# A helical minibinder against a Chromatiales SIS domain protein

The surface covered by this binder combined portions of two helices with neighbouring loops, offering nonpolar side chains and exposed backbone among several polar residues. It belonged to an SIS domain-containing protein from Chromatiales, and the minibinder facing it was 68 residues long. Every structure and binding outcome here was computed, not measured.

Target sequence: MTDMLSIVQNRLHQTLSQLDIVLAPQVEPLLQAAGAMLHTVLNGQKILVCGARERSQLAAHFARLMVGQFEHERPGLPVISLQEFPGGHEPYAKAIRALGAQNDVLFAIARHDSDGLQPALKAARERGMVIVLLTSGNTERLMAEMSTQDSLLCLESNGEGIVHEAQLILIHALCDLIDRQLLGITE

Starting binder: MSAAALEFIRQIIRFRLRRFARSIPPGDSPDDLRRRAERLLARFRPISDRRPEVREIIEEVAEEFLSQ

Modelled complex:
Amino acid sequence: MTDMLSIVQNRLHQTLSQLDIVLAPQVEPLLQAAGAMLHTVLNGQKILVCGARERSQLAAHFARLMVGQFEHERPGLPVISLQEFPGGHEPYAKAIRALGAQNDVLFAIARHDSDGLQPALKAARERGMVIVLLTSGNTERLMAEMSTQDSLLCLESNGEGIVHEAQLILIHALCDLIDRQLLGITE
Amino acid sequence: MSAAALEFIRQIIRFRLRRFARSIPPGDSPDDLRRRAERLLARFRPISDRRPEVREIIEEVAEEFLSQ
Repeated sequence: MTDMLSIVQNRLHQTLSQLDIVLAPQVEPLLQAAGAMLHTVLNGQKILVCGARERSQLAAHFARLMVGQFEHERPGLPVISLQEFPGGHEPYAKAIRALGAQNDVLFAIARHDSDGLQPALKAARERGMVIVLLTSGNTERLMAEMSTQDSLLCLESNGEGIVHEAQLILIHALCDLIDRQLLGITE
Repeated sequence: MSAAALEFIRQIIRFRLRRFARSIPPGDSPDDLRRRAERLLARFRPISDRRPEVREIIEEVAEEFLSQ
């Protein structure tokens, strides 16, 4: 009997089972995040999105789906994916101070707390922005920069693959929720 | 609000109404159609109550739609 067939089957089943568990607590914060983003764009403001390290690809993906489209044709939404500036210990904070305006949203995506994440949130708070944070791990230090207007989606998992997969699923769900509310889609 | 933001709102309202139009049954009265369109656009009332320029856009696009 080949153990590799069973290993693959178990991997796929465990991934689906873990995603169900990890995503269930995110429904309410996801609705809050979509509401904040919707309010911002309908009031003529914008969304800045950034991703720490490898999460920069998720930030760019979100911006592409919002400026372009996800699953429904519509005008582009005002989302800017921030560029990471190398050589600094604060890769996003300076850009947020330069580009962020009151009532804009910062959407920050990370694996866990990192050197660049807390300064980015602090910069957003100083600019009067609403924060949407999608991360995992310990968030106590990060929450010091957040208020009740802000949304925290914190994934309860140690799995590198599961966290990344769940973040992508949540990004797609966020795009879908915004599109449905903009366009009046109820099906 | 900037001109770009107002144009965005205008286009979103147009997309919303075009989607609604695909589902209109034949034979709806003008009053029924107006009421259904008004419910569809109620999503924008919080901003249109605060911003007369948005209310004007909603009225213009709704009139454009209902005249068809």

The binder's first helix lay across target G44, E73–P75 and Q181–I185, while its second met target L38, L42 and N43. A script made each design by editing the parent, meaning the best design so far. Below, residues belong to the binder unless marked as the target's.

## 1. F8L and R19Y

In the first helix, F8 rested against target V41 and L77, while R19 touched target I185 and formed a salt bridge with target E187. Together, the edits were predicted to strengthen binding greatly, and this design became the parent.

L8 now met target P75 and P78. Y19 lay against target L183 and I185 and hydrogen-bonded to the backbone of target E73. Leucine plausibly suited the proline rings, and tyrosine a nonpolar patch beside exposed backbone, but their contributions could not be separated.

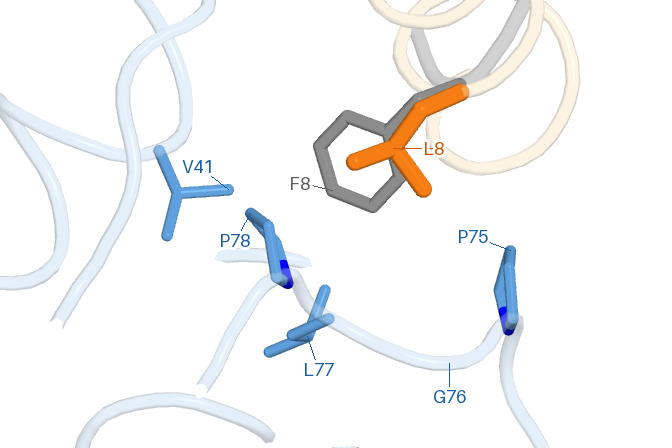
F8L, with the old side chain gray, the new one orange, and target V41, P75, L77 and P78 blue. Throughout, dashed lines are the polar contacts of just the one model drawn; the text counts only contacts that most of the models share.

## 2. R43I and R50Q

On the second helix, R43 grazed target L38 and Q181, and R50 hydrogen-bonded to target N43. Predicted binding was essentially unchanged, so the parent stayed.

I43 reached target L42, Q50 made no lasting contact, and R18 gained a salt bridge with target E73. The lost hydrogen bond was apparently either dispensable or offset by these gains.

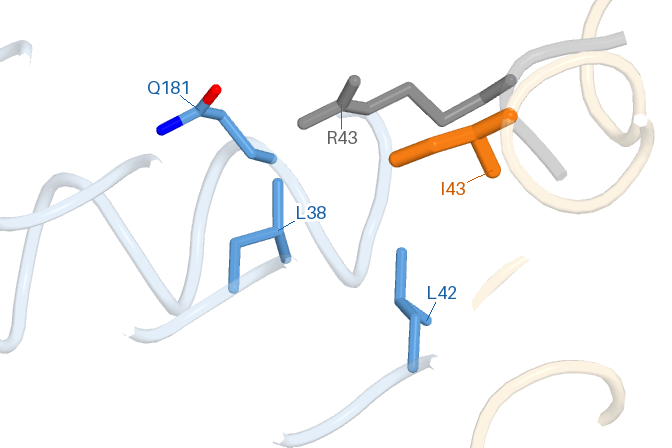
R43I beside target L38, L42 and Q181.

## 3. L8P and R16A

L8 sat against target P75 and P78. Further along the first helix, R16 hydrogen-bonded to the backbone of target Q181 and L182 and leaned on target L183. The edits were predicted to weaken binding severely and were discarded.

No reliable bound arrangement emerged. Proline may have distorted the helix, and alanine lacked arginine's reach and side-chain hydrogen-bond donors.

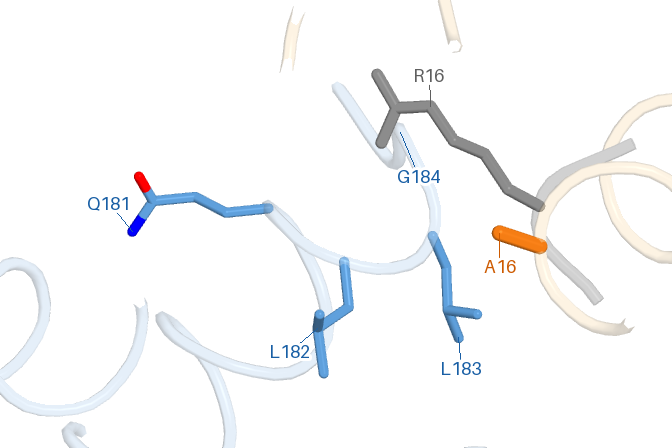
R16A with target Q181, L182, L183 and G184.

## 4. I9K and Y19H

I9, in the first helix, brushed target L42, while Y19 linked the target's E73 backbone with its L183 and I185. A large weakening of binding was predicted, and the parent was retained.

The binder could not be placed with confidence. Histidine was perhaps too short to span tyrosine's contacts, and lysine brought charge near a nonpolar side chain.

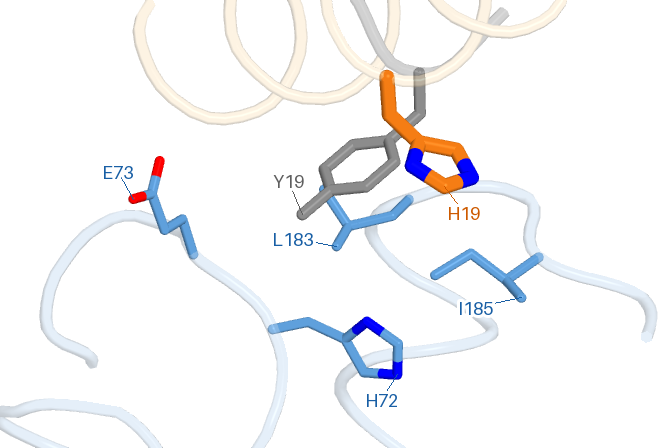
Y19H with target H72, E73, L183 and I185.

## 5. F15E and R16H

The first helix's F15 covered target E73, R74 and P75, and R16 bonded to the backbone of target Q181 and L182. This pair was predicted to weaken binding sharply and was dropped.

E15 retained only target P75. H16 bonded to the backbone of target L182 and touched target L183 and G184, while R43 picked up the backbone of target Q181. Replacing a broad ring with an acid near target E73 probably hurt, as may shortening residue 16.

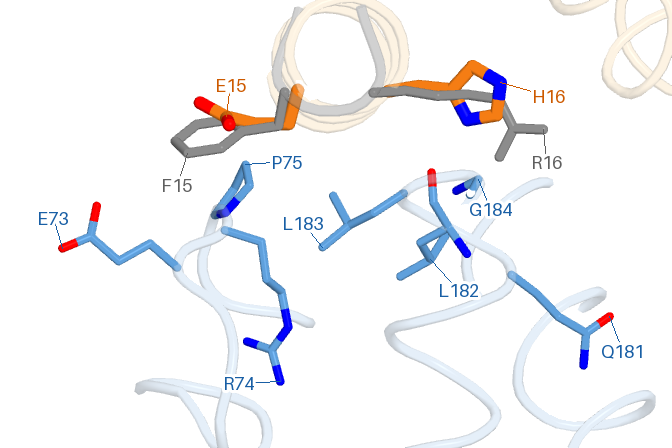
R16H and F15E beside target E73–P75 and Q181–G184.

## 6. A5T and R16T

Early in the first helix, A5 sat against target G44; R16 engaged target Q181–L183. Binding was predicted to weaken greatly, and neither edit was kept.

Modelling gave no dependable complex. Branched threonine might have crowded the target glycine from position 5 or fallen short of the target backbone from position 16, and it generally suits helices poorly.

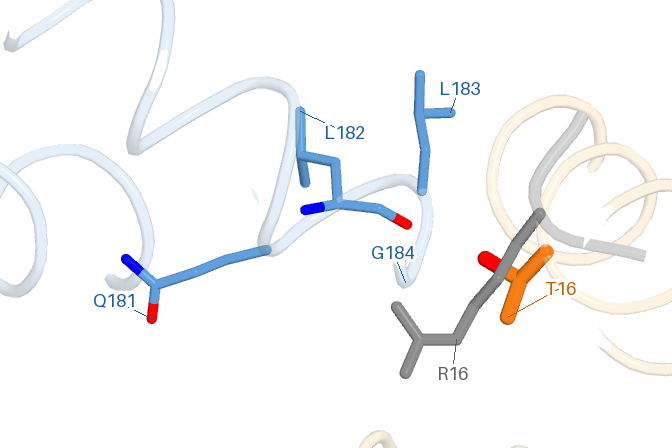
R16T, laid onto the parent's pose, near target Q181–G184.

## 7. I13V and R43I

I13, in the first helix, had no persistent target contact, and R43 only skimmed target L38 and Q181. The edits left predicted binding about level, and the parent stood.

V13 likewise stayed off the target, while I43 again met target L42. As in design 2, extra nonpolar contact there appeared to offer little.

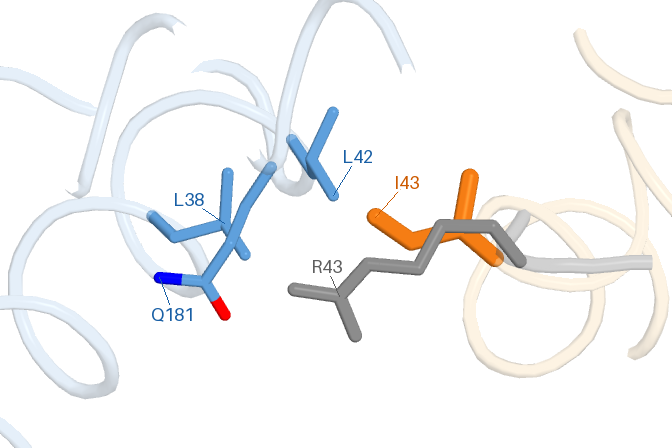
R43I near target L38, L42 and Q181.

## 8. F15M and Y19K

F15 lay over target E73–P75, and Y19 joined the target's E73 backbone to its L183 and I185. These edits were predicted to weaken binding and were set aside.

M15 kept only target E73, and K19 found no stable partner. The binder shifted: M1 moved from target N43 to target L42, I9 gained target L42, and I12 gained target L183, while A5 and L8 lost target G44 and P78, respectively. The aromatic rings may have helped seat the helix.

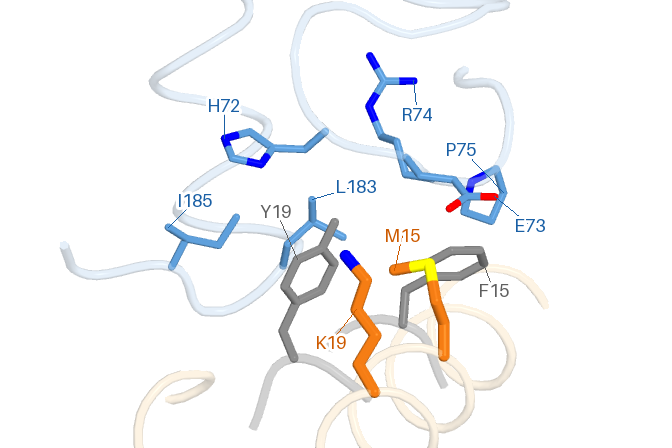
F15M and Y19K beside target H72–P75, L183 and I185.

## 9. L40N and R50A

In the second helix, L40 had no sustained contact with the target, whereas R50 hydrogen-bonded to target N43. The combination was predicted to strengthen binding, and both edits joined F8L and R19Y in the new parent.

Neither new residue engaged the target steadily, and I47 lost a contact with target N43. The contacts did not explain the gain or show which edit was responsible.

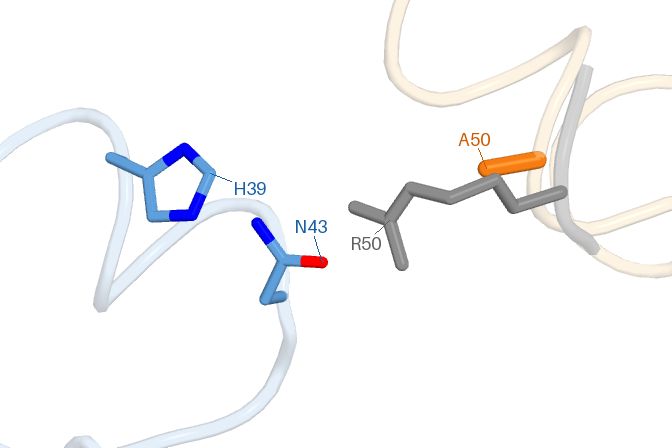
R50A near target H39 and N43.

## 10. R16N and R51K

R16 held the backbone of target Q181 and L182, and R51, in a loop, hydrogen-bonded to target N43. Predicted binding weakened relative to the new parent, which was kept.

N16 preserved the backbone bond to target L182 and contact with target L183, but not the bond to target Q181. K51 touched target N43 without bonding, and I9 gained target L42. Lost hydrogen bonding at either edited position could have accounted for the decline.

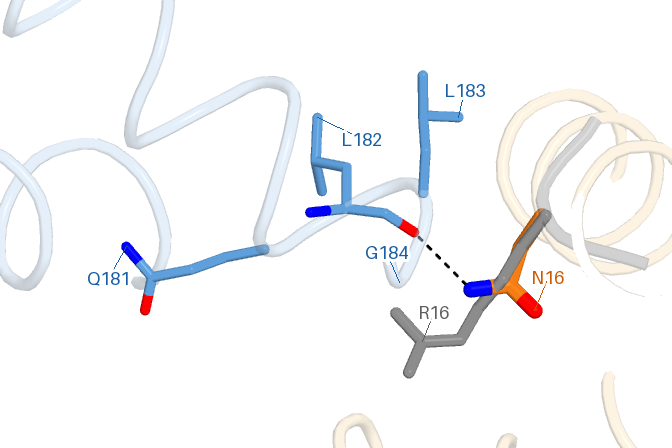
R16N beside target Q181–G184.

## 11. R16N and R43V

R16 engaged target Q181–L183, and in this parent R43 also hydrogen-bonded to target Q181. Editing both was predicted to weaken binding, so the parent remained.

N16 again contacted target L182 and L183 but missed target Q181, while V43 rested on target L38 and Q181. R51 lost its bond to target N43, which I47 now touched. Asparagine's short reach was a plausible cause shared with design 10.

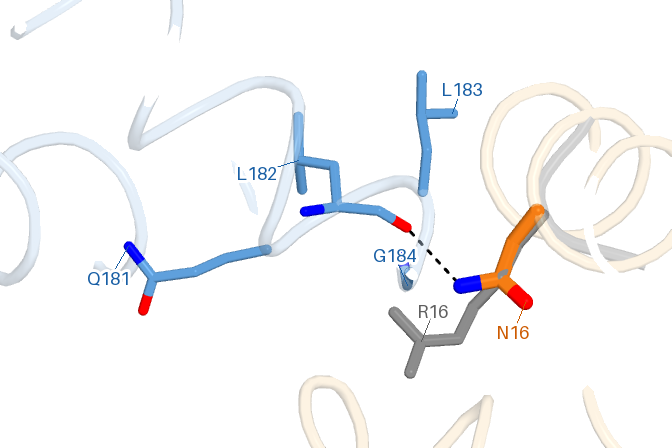
R16N facing target Q181, L182 and L183.

## 12. R16I and Y19K

Both original residues bonded to target backbone, R16 at target Q181 and L182, and Y19 at target E73. The prediction was a steep weakening of binding, and the edits were abandoned.

I16 merely leaned on target L183, and K19 grazed target L183 and I185. L8 lost target P75. Although F15 gained target L183 and R43 took over the backbone bonds to target Q181 and L182, these apparently could not replace the first helix's own anchoring.

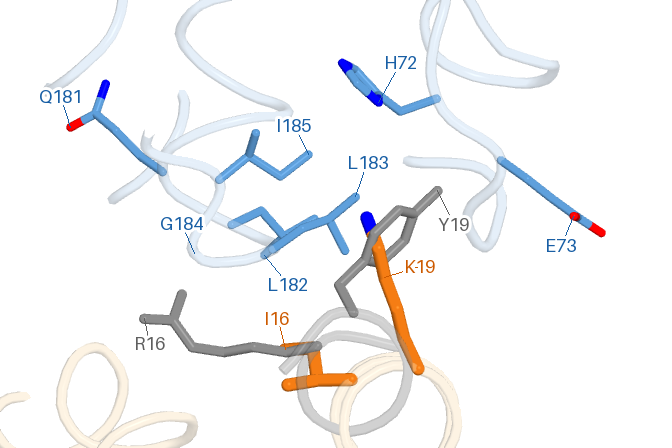
R16I and Y19K with target H72, E73 and Q181–I185.

## 13. Q11E and S23R

On the first helix, Q11 touched target P75, while S23 had no regular target partner. Binding was predicted to stay much the same, and the parent was unchanged.

E11, similar in shape to glutamine, kept target P75. R23 formed a salt bridge with target E187, and I47 gained target N43. An ion pair at the target's chain end may have been too exposed to add much.

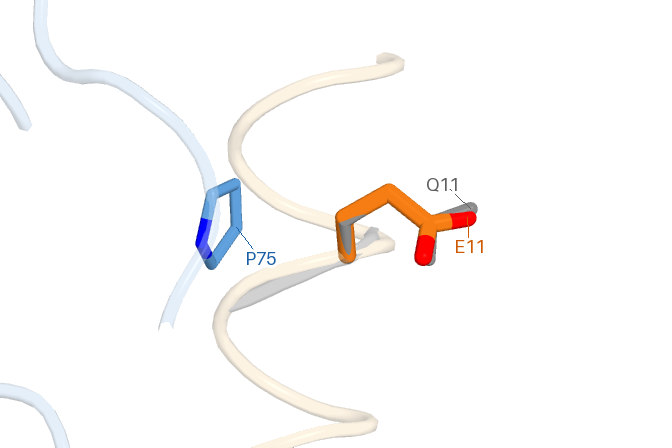
Q11E against target P75.

## 14. F15E and Y19Q

F15 spread across target E73–P75, beside Y19's contacts with target E73, L183 and I185. Replacing them was predicted to weaken binding, and the design was not pursued.

E15 touched target L183 instead of the loop, and Q19 scarcely reached that same leucine. Smaller polar side chains probably could not supply the rings' broad surfaces.

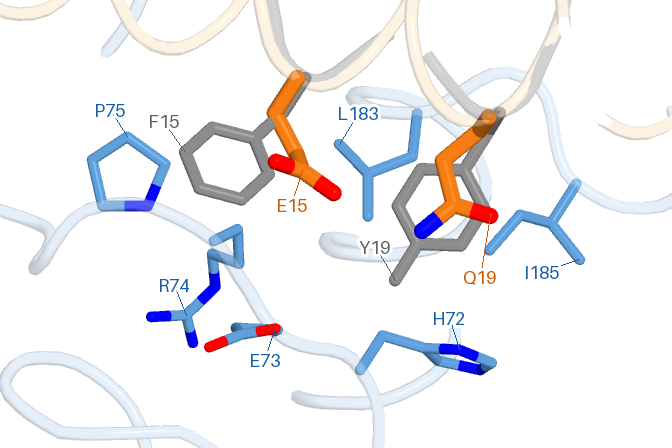
F15E and Y19Q near target H72–P75, L183 and I185.

## 15. Y19W and F44L

Y19 bonded to the target's E73 backbone and lay on its L183 and I185, while the second helix's F44 pressed against target L42. Modelled binding weakened, leaving the parent in place.

W19 met target H72 and I185 but lacked the backbone bond, and L44 only brushed target L42, Q181 and L182. The missing hydroxyl, looser packing at position 44, or both were likely responsible.

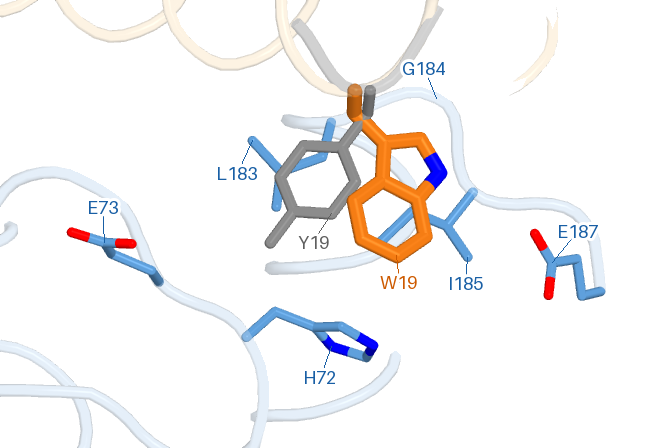
Y19W among target H72, E73, L183, I185 and E187.

## The final design and what the target favoured

Design 9 was best overall. It carried F8L, R19Y, L40N and R50A, had a confidently modelled interface, and was predicted to bind far more strongly than the start.

Final binder: MSAAALELIRQIIRFRLRYFARSIPPGDSPDDLRRRAERNLARFRPISDARPEVREIIEEVAEEFLSQ

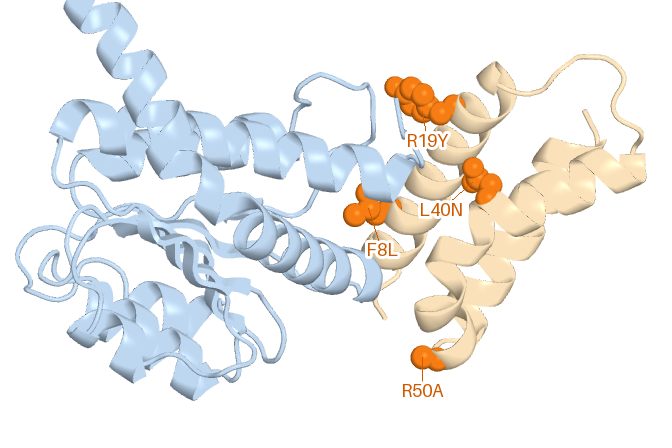
The final complex, with the target pale blue, the binder pale orange, and side chains differing from the start as orange spheres.

The predictions favoured a first helix carrying phenylalanine at 15 over target E73–P75, arginine at 16 reaching the backbone of target Q181 and L182, and tyrosine at 19 combining nonpolar packing with a bond to the target's E73 backbone. Around these, the favoured design placed small A5 against target G44, L8 against the target's prolines, I12 against target L182, and F44 and I47 against target L42. Positions 11, 13, 23, 43 and 50 appeared more tolerant.

The predictions argued against shortening R16 or replacing the rings at 15 and 19, and less directly against proline in the first helix. Added peripheral salt bridges brought no evident benefit. Because edits always came in pairs, each single-position preference remained an inference.